A glutamate at the end of a target helix was the most distinctive residue of this site, hydrogen bonding to the backbone of the starting nanobody's CDR2 beside a patch of leucine, proline and alanine. The target was an AsnC family transcriptional regulator from Actinomycetota, possibly a single domain of it. All structures and binding effects described here were computed, not measured.

Target sequence: MIKAYILVQTEVGAAGQVTETVRSLPGVRSAEIVAGPYDAIVVAEAPTVQSLGREVIAAVQEVPRITRTTTCTVVEF

Starting nanobody: QVQLVESGGGLVQAGGSLRLSCAASGFTGFFLLSGWYRQAPGKQRELVAAIILVKNISYGDSVKGRFTISRGNAKNTVYLQMNSLSVEDTAVYYCARGTRLRTWKPEEELYAYWGQGTQVTVSS

Here is the predicted structure of the unmutated complex.
């Protein structure tokens, strides 16, 4: 399983609705509202890097009122 | 108190077109599943078209190329454009919507809300 953190910026006041919607997507382990330069942090998993990008990240980006996503894929050395 | 109201059904000649609309009320979130199902007399209910989120669209084999599903941007409305209708398209058409996904496929069990249905009758 490939694990990633998706850092999410939303429209003002939208973090609650966005995280609720994102939590209902396949491949999303959690979504939490945070304070700081981002409005939410999403923990995502997928079998491959391709499925992470084509399915999970793409779906998160389709959620209304998200303005930007930045994905940090977990690496092991 | 979520209510789905279909409109646009009726009687049409073979080869004709109809456009179905489904409006939702009593819901302020985002529907993850939106779709149209149909049931002809003596048959099981079958998928006509579905949208997951915004861009993931599926069609039943018998309607591909003839029917188009779409949704309004800021509206909780979903549409079905039906072209090149034939007698075999005669059925009650149901709007269905849901707020959860298990897979990236439209699973009938995940639609929490269903309309009452609108009759489409195609005469020869």
């Amino acid at each position: 399983m490939i694990k990633a953190y998706i850092l999410v910026q939303t429209e003002v006041g939208a973090a609650g609705q966005v995280t609720e919607t994102v939590r209902s997507l396949p491949g999303v382990r959690s979504a939490e509202i945070v304070a700081g330069p981002y409005d939410a942090i999403v923990v995502a998993e997928a079998p491959t890097v391709q499925s992470l990008g084509r399915e999970v990240i793409a779906a998160v980006q389709e959620v209304p009122r998200i303005t930007r996503t930045t994905t940090c894929t977990v690496v092991e050395f | 108190q979520v209510q789905l109201v279909e409109s646009g059904g009726g009687l049409v000649q073979a080869g004709g077109s109809l456009r179905l609309s489904c409006a939702a009320s009593g819901f302020t979130g985002f529907f993850l599943l939106s779709g149209w199902y149909r049931q002809a007399p003596g048959k099981q209910r079958e998928l006509v078209a579905a949208i997951i989120l915004v861009k993931n669209i599926s069609y039943g084999d018998s309607v591909k190329g003839r029917f188009t599903i779409s949704r309004g941007n800021a509206k909780n409305t979903v549409y079905l454009q039906m072209n090149s209708l034939s007698v075999e398209d005669t059925a009650v058409y149901y709007c269905a919507r849901g707020t959860r996904l298990r897979t990236w496929k439209p699973e009938e069990e995940l639609y929490a809300y269903w309309g009452q249905g609108t009759q489409v009758t195609v005469s020869s």

Numbering runs sequentially along each chain, not by an antibody scheme, and residues are the binder's unless labelled as the target's. Each step mutated the template, the best design up to that point.

## Step 1: L53I+W104F

L53 in CDR2 lay against target L25, A59 and E62, while W104 in CDR3 covered target L25, P26, E55, V56 and A59. The pair gave a predicted gain and became the template. I53 kept the same partners, F104 retained target P26, E55 and A59, L32 reached target T21, and V54 stopped packing against target E62. The smaller ring may have let the loops settle better, though neither mutation was tested alone.

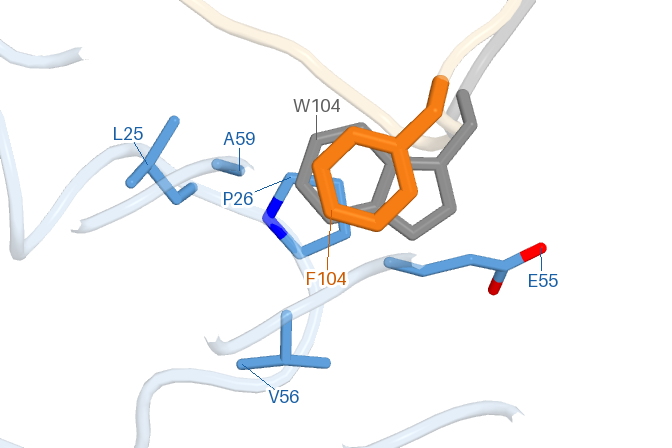
W104F, with the old side chain gray, the new one orange, and target L25, P26, E55, V56 and A59 blue. Throughout, dashed lines are the polar contacts of just the one model drawn; the text follows the consensus of the predictions, so the two can differ.

## Step 2: F30I+I53L

F30 in CDR1 touched target T21 and P64, and I53 met target L25, A59 and E62. The predicted effect was negative. I30 lost target T21, L53 lost target L25, and the backbone hydrogen bond from T28 to target Q17 disappeared, suggesting a looser fit.

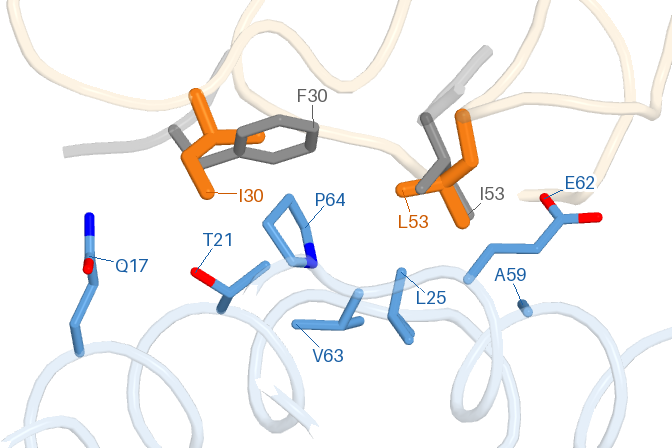
F30I+I53L near target T21, L25, A59, E62 and P64.

## Step 3: R100W+F104H

R100 in CDR3 grazed target S24, and F104 rested on target P26, E55 and A59. A large predicted loss followed, with no reliable binding arrangement. Polar histidine may have suited the proline and alanine poorly, or tryptophan may have crowded the loop.

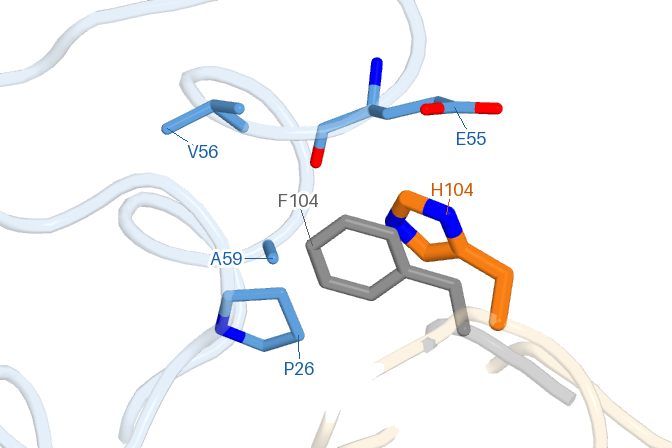
F104H overlaid on the template's pose, with target P26, E55 and A59.

## Step 4: L101S+F104M

L101 shared a backbone-to-backbone hydrogen bond with target S24 and, like F104, leaned on target P26. These mutations were predicted to be very harmful, and the nanobody's placement became uncertain. Removing both leucine's bulk and the flat ring probably left that proline poorly covered.

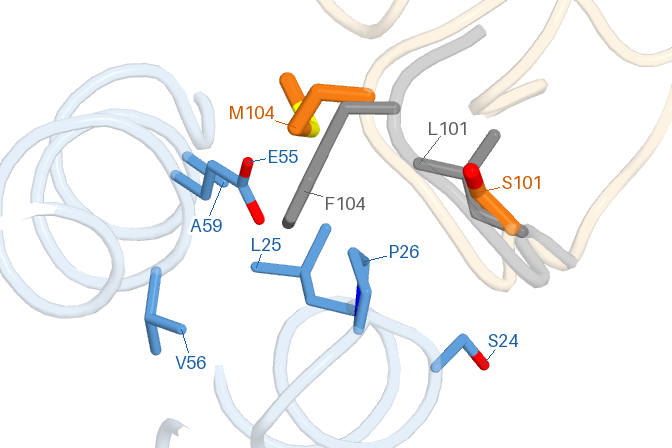
L101S+F104M beside target S24, P26, E55 and A59.

## Step 5: N56R+R102H

N56 in CDR2 only brushed target E62, as R102 in CDR3 did target P26. The pair was predicted to be harmless but no improvement, so the template stayed. R56 formed a salt bridge with target E62 and touched target A59, while V54 packed against target E62 and P64. These added contacts did not explain the unchanged result.

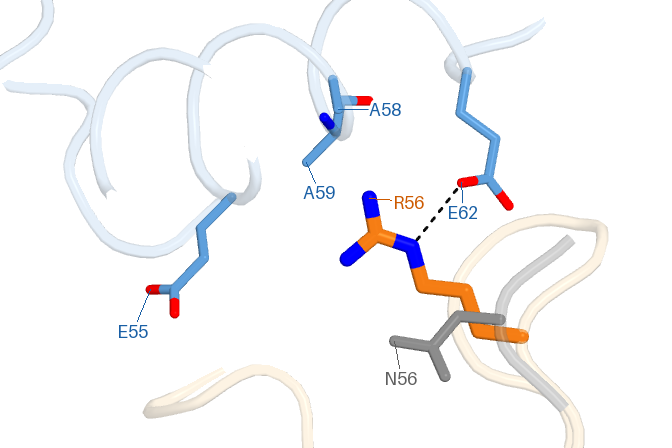
N56R with target E55, A58, A59 and E62.

## Step 6: T99L+L101W

T99 lay at the fringe of target S24, while L101 engaged target S24 and P26. The predicted effect was strongly negative, and no dependable complex emerged. Tryptophan may have been too bulky for the backbone pairing, though T99L could also have contributed.

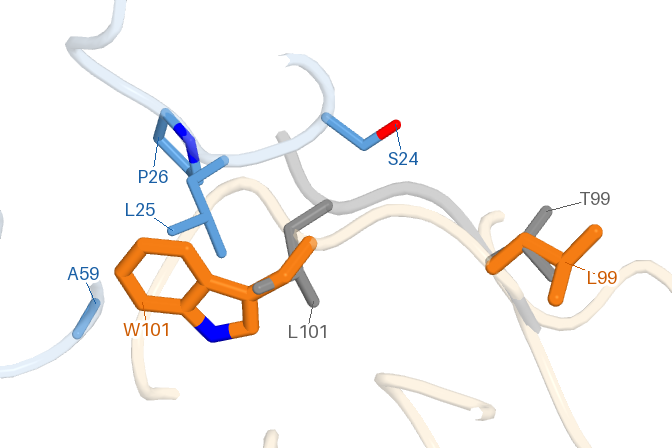
T99L+L101W overlaid on the template's pose, near target S24, L25 and P26.

## Step 7: I52M+L101V

I52 scarcely reached target E62, and L101 sat against target P26. The result was a large predicted loss, without a trustworthy pose. Valine was perhaps too short to cover the proline, or methionine disturbed CDR2.

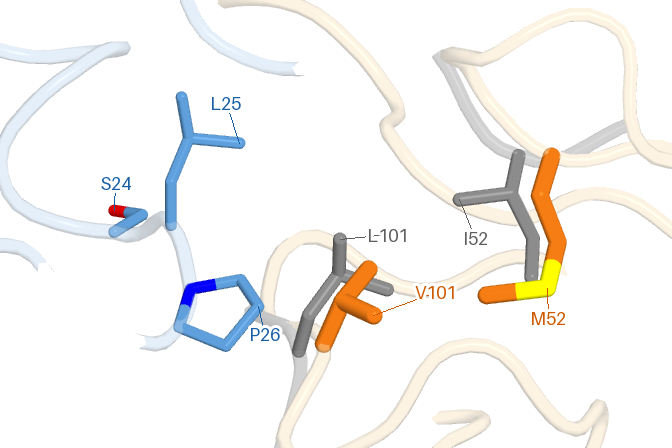
I52M+L101V with target S24, L25 and P26.

## Step 8: I53Y+F104L

I53 and F104 both touched target A59, and reached target L25 and P26 respectively. Replacing them was predicted to be very harmful and left the interface unresolved. Tyrosine may have overfilled one position while leucine lacked the flat face suited to the other.

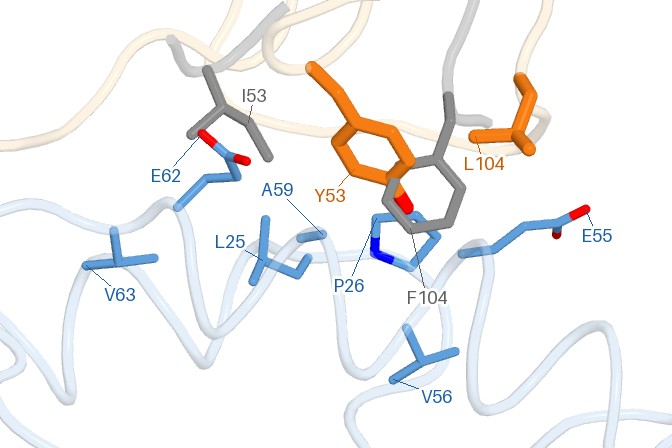
I53Y+F104L among target L25, P26, A59 and E62.

## Step 9: N56R+Y111F

N56 made only glancing contact with target E62, and Y111 in CDR3 had no consistent target partner. The predicted effect was positive, and both mutations entered the template. R56 again touched target A59 and formed a salt bridge with target E62, and V54 packed against target E62 and P64. F111 made no steady contact. Because the same contacts brought no gain in step 5, the salt bridge alone did not explain the result.

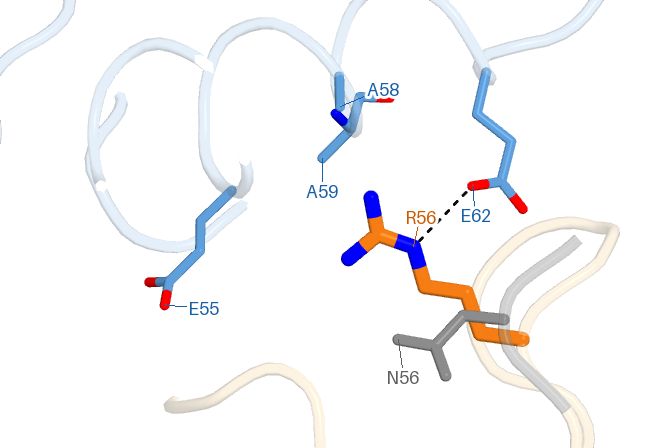
N56R beside target E55, A58, A59 and E62.

## Step 10: I57P+R102H

I57 in CDR2 had no lasting target contact, and R102 skimmed target P26. The pair was predicted to be helpful and was carried forward. Neither position gained contacts, but R100 settled against target S24. Proline may have stiffened CDR2 in a useful shape, although its effect was not isolated.

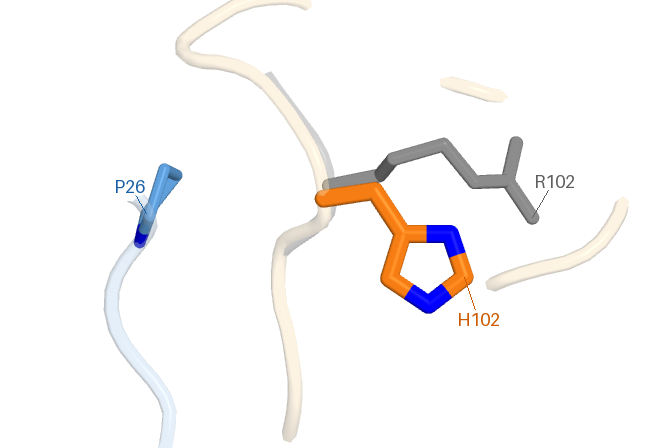
R102H next to target P26.

## Step 11: I53G+R100E

I53 contacted target L25, A59 and E62, and R100 now rested on target S24. A large predicted loss resulted, and the binder could not be placed reliably. Glycine removed a central hydrophobic side chain, and glutamate may have been unwelcome near an already acidic site.

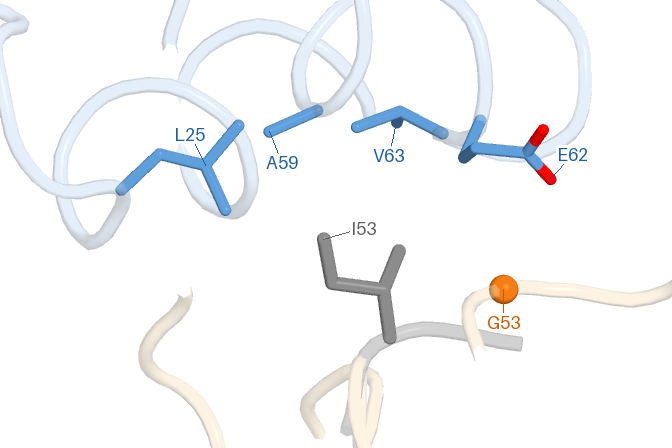
I53G with target L25, A59, E62 and V63.

## Step 12: I53L+V54R

I53 met target L25, A59 and E62. V54 touched target E62 and P64, its backbone hydrogen bonding to that glutamate. The predicted effect was strongly negative. L53 kept its partners and R54 the hydrogen bond, but packing at 54 vanished, as did that of L32 on target T21 and R100 on target S24. Valine's compact shape probably served better here than a positive charge, though I53L may have shared the blame.

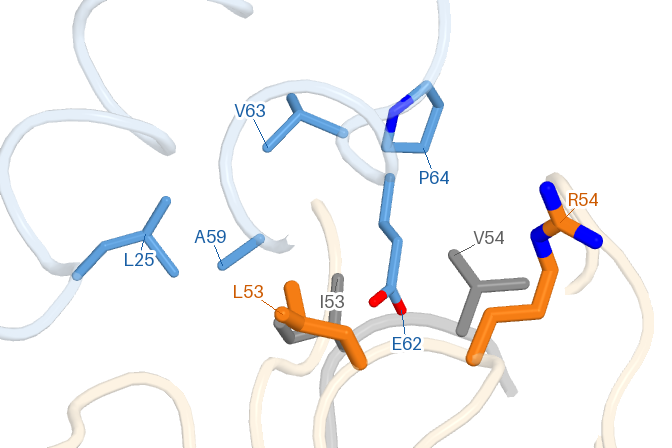
I53L+V54R near target L25, A59, E62 and P64.

## Step 13: F30I+K55S

F30 spanned target T21 and P64, and the backbone of K55 hydrogen bonded to target E62. This combination was predicted to be very harmful. I30 added target Q17 and S55 still bonded to target E62, but V54 lost its backbone bond there, R56 left target A59, and R100 left target S24. A disturbed CDR2 was a plausible cause, although F30I had also featured in an earlier loss.

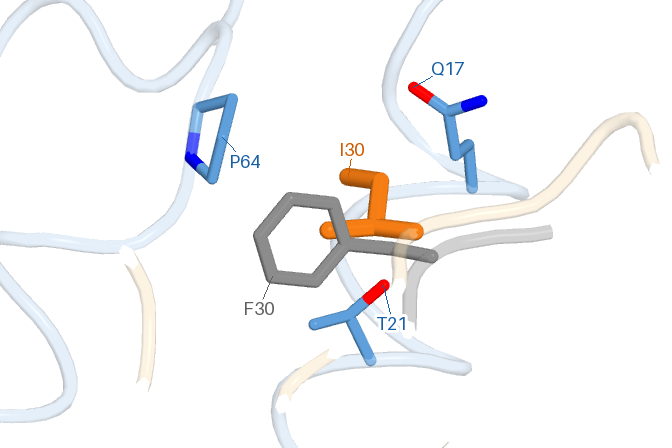
F30I with target Q17, T21 and P64.

## Step 14: L32P+V54R

L32 in CDR1 lay across target T21, S24 and L25, while V54 held target E62 and P64. The mutations brought a large predicted loss and no credible docking. Proline may have distorted CDR1, compounding any packing lost with valine.

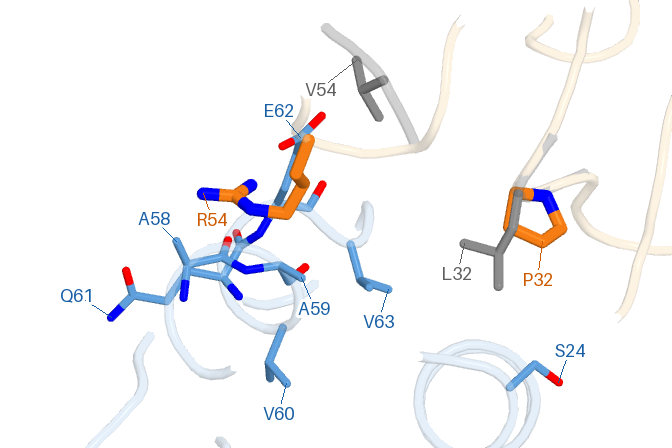
L32P+V54R overlaid on the template's pose, near target S24, A59 and E62.

## Step 15: V54T+L101E

V54 touched target E62 and P64, and L101 engaged target S24 and P26. The predicted effect was sharply negative, with the binding geometry left uncertain. Both mutations put polar groups into nonpolar contacts, where shedding water was probably costly.

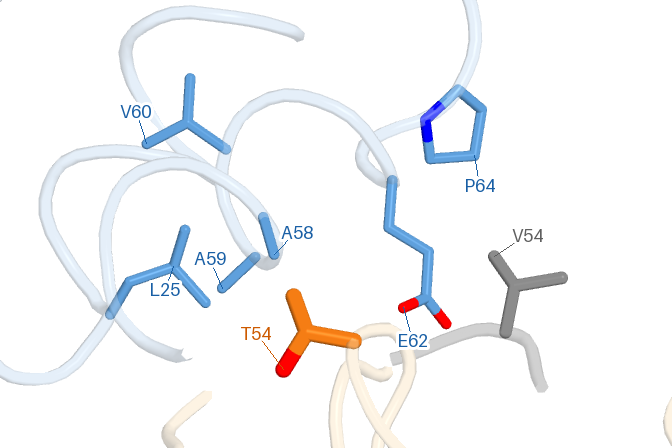
V54T overlaid on the template's pose, with target A59, E62 and P64.

## Step 16: K55R+F104H

K55 bonded to target E62 through its backbone, and F104 covered target P26, E55 and A59. The predicted loss was large, and no convincing complex formed. Since arginine preserved the charge, suspicion fell on the histidine shared with step 3, without proof.

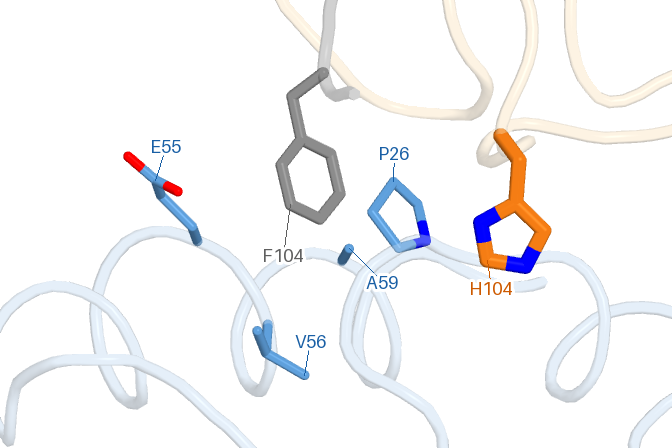
F104H overlaid on the template's pose, beside target P26, E55 and A59.

## Step 17: L32Q+T99Y

L32 contacted target T21, S24 and L25, whereas T99 hardly met target S24. Together the mutations were predicted to be very harmful, leaving no well-defined interface. Glutamine may have spoiled hydrophobic packing, or tyrosine may have lacked room.

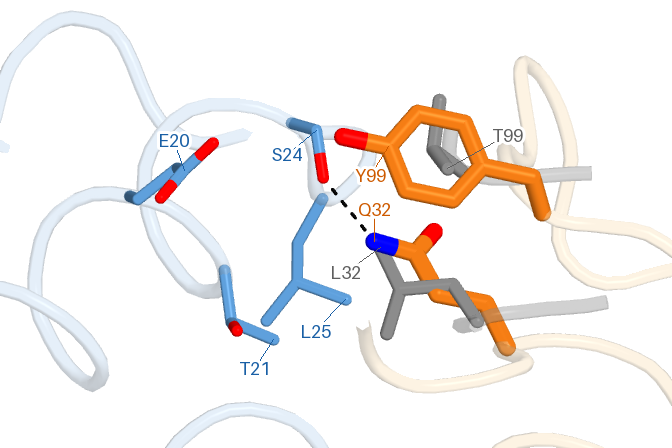
L32Q+T99Y near target E20, T21, S24 and L25.

## Step 18: I53W+F104V

I53 and F104 together covered the patch around target L25, P26 and A59. The outcome was a large predicted loss, with no reliable pose. Moving bulk from one position to the other apparently did not preserve the fit, though both stayed hydrophobic.

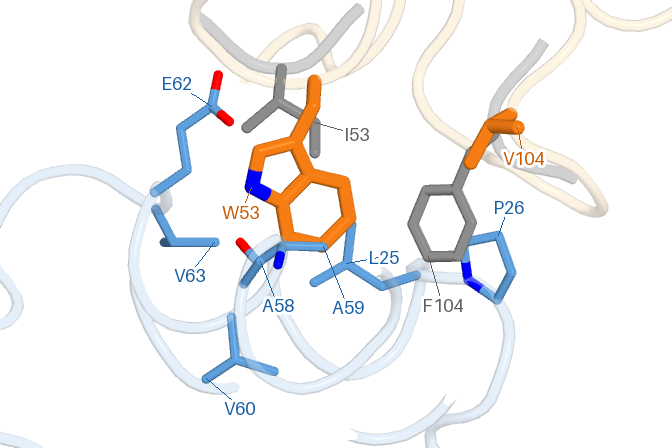
I53W+F104V overlaid on the template's pose, with target L25, P26, A59 and E62.

## The final design

The best design came from step 10 and carried L53I+N56R+I57P+R102H+W104F+Y111F. It showed a large predicted gain over the start, with a confidently modelled interface.

Final sequence: QVQLVESGGGLVQAGGSLRLSCAASGFTGFFLLSGWYRQAPGKQRELVAAIIIVKRPSYGDSVKGRFTISRGNAKNTVYLQMNSLSVEDTAVYYCARGTRLHTFKPEEELFAYWGQGTQVTVSS

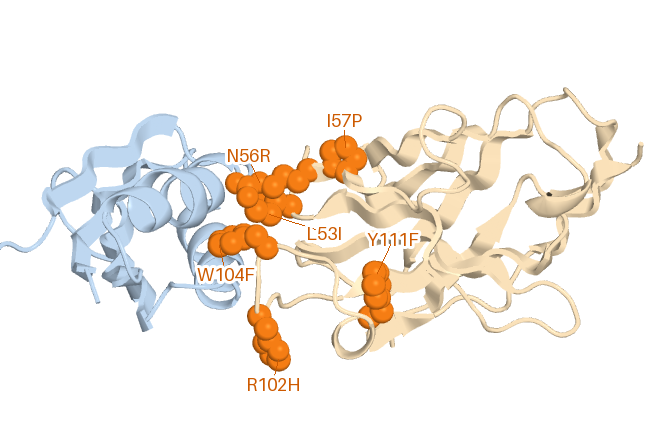
The final complex, with the target pale blue, the binder pale orange and the side chains that differ from the start as orange spheres.

## What this target wants

The predictions favored closely sized hydrophobic side chains over target L25, P26 and A59: isoleucine at 53, phenylalanine at 104, and leucine at 101, whose backbone paired with target S24. In CDR1, F30 and L32 extended the nonpolar cover toward target T21 and P64, and T28 made a backbone hydrogen bond with target Q17.

Around target E62, they favored backbone hydrogen bonds from 54 and 55, a compact valine at 54, and an arginine salt bridge from 56, which helped in combination with Y111F. P57, H102 and F111 accompanied gains with little or no target contact, so their roles remained unclear.

The predictions argued against polar residues at 32, 101 or 104, proline at 32, glycine or large aromatics at 53, arginine at 54, resizing L101, and removing the ring at 30 or 104. Because every mutation was tested in a pair, these preferences for single positions remained inferences.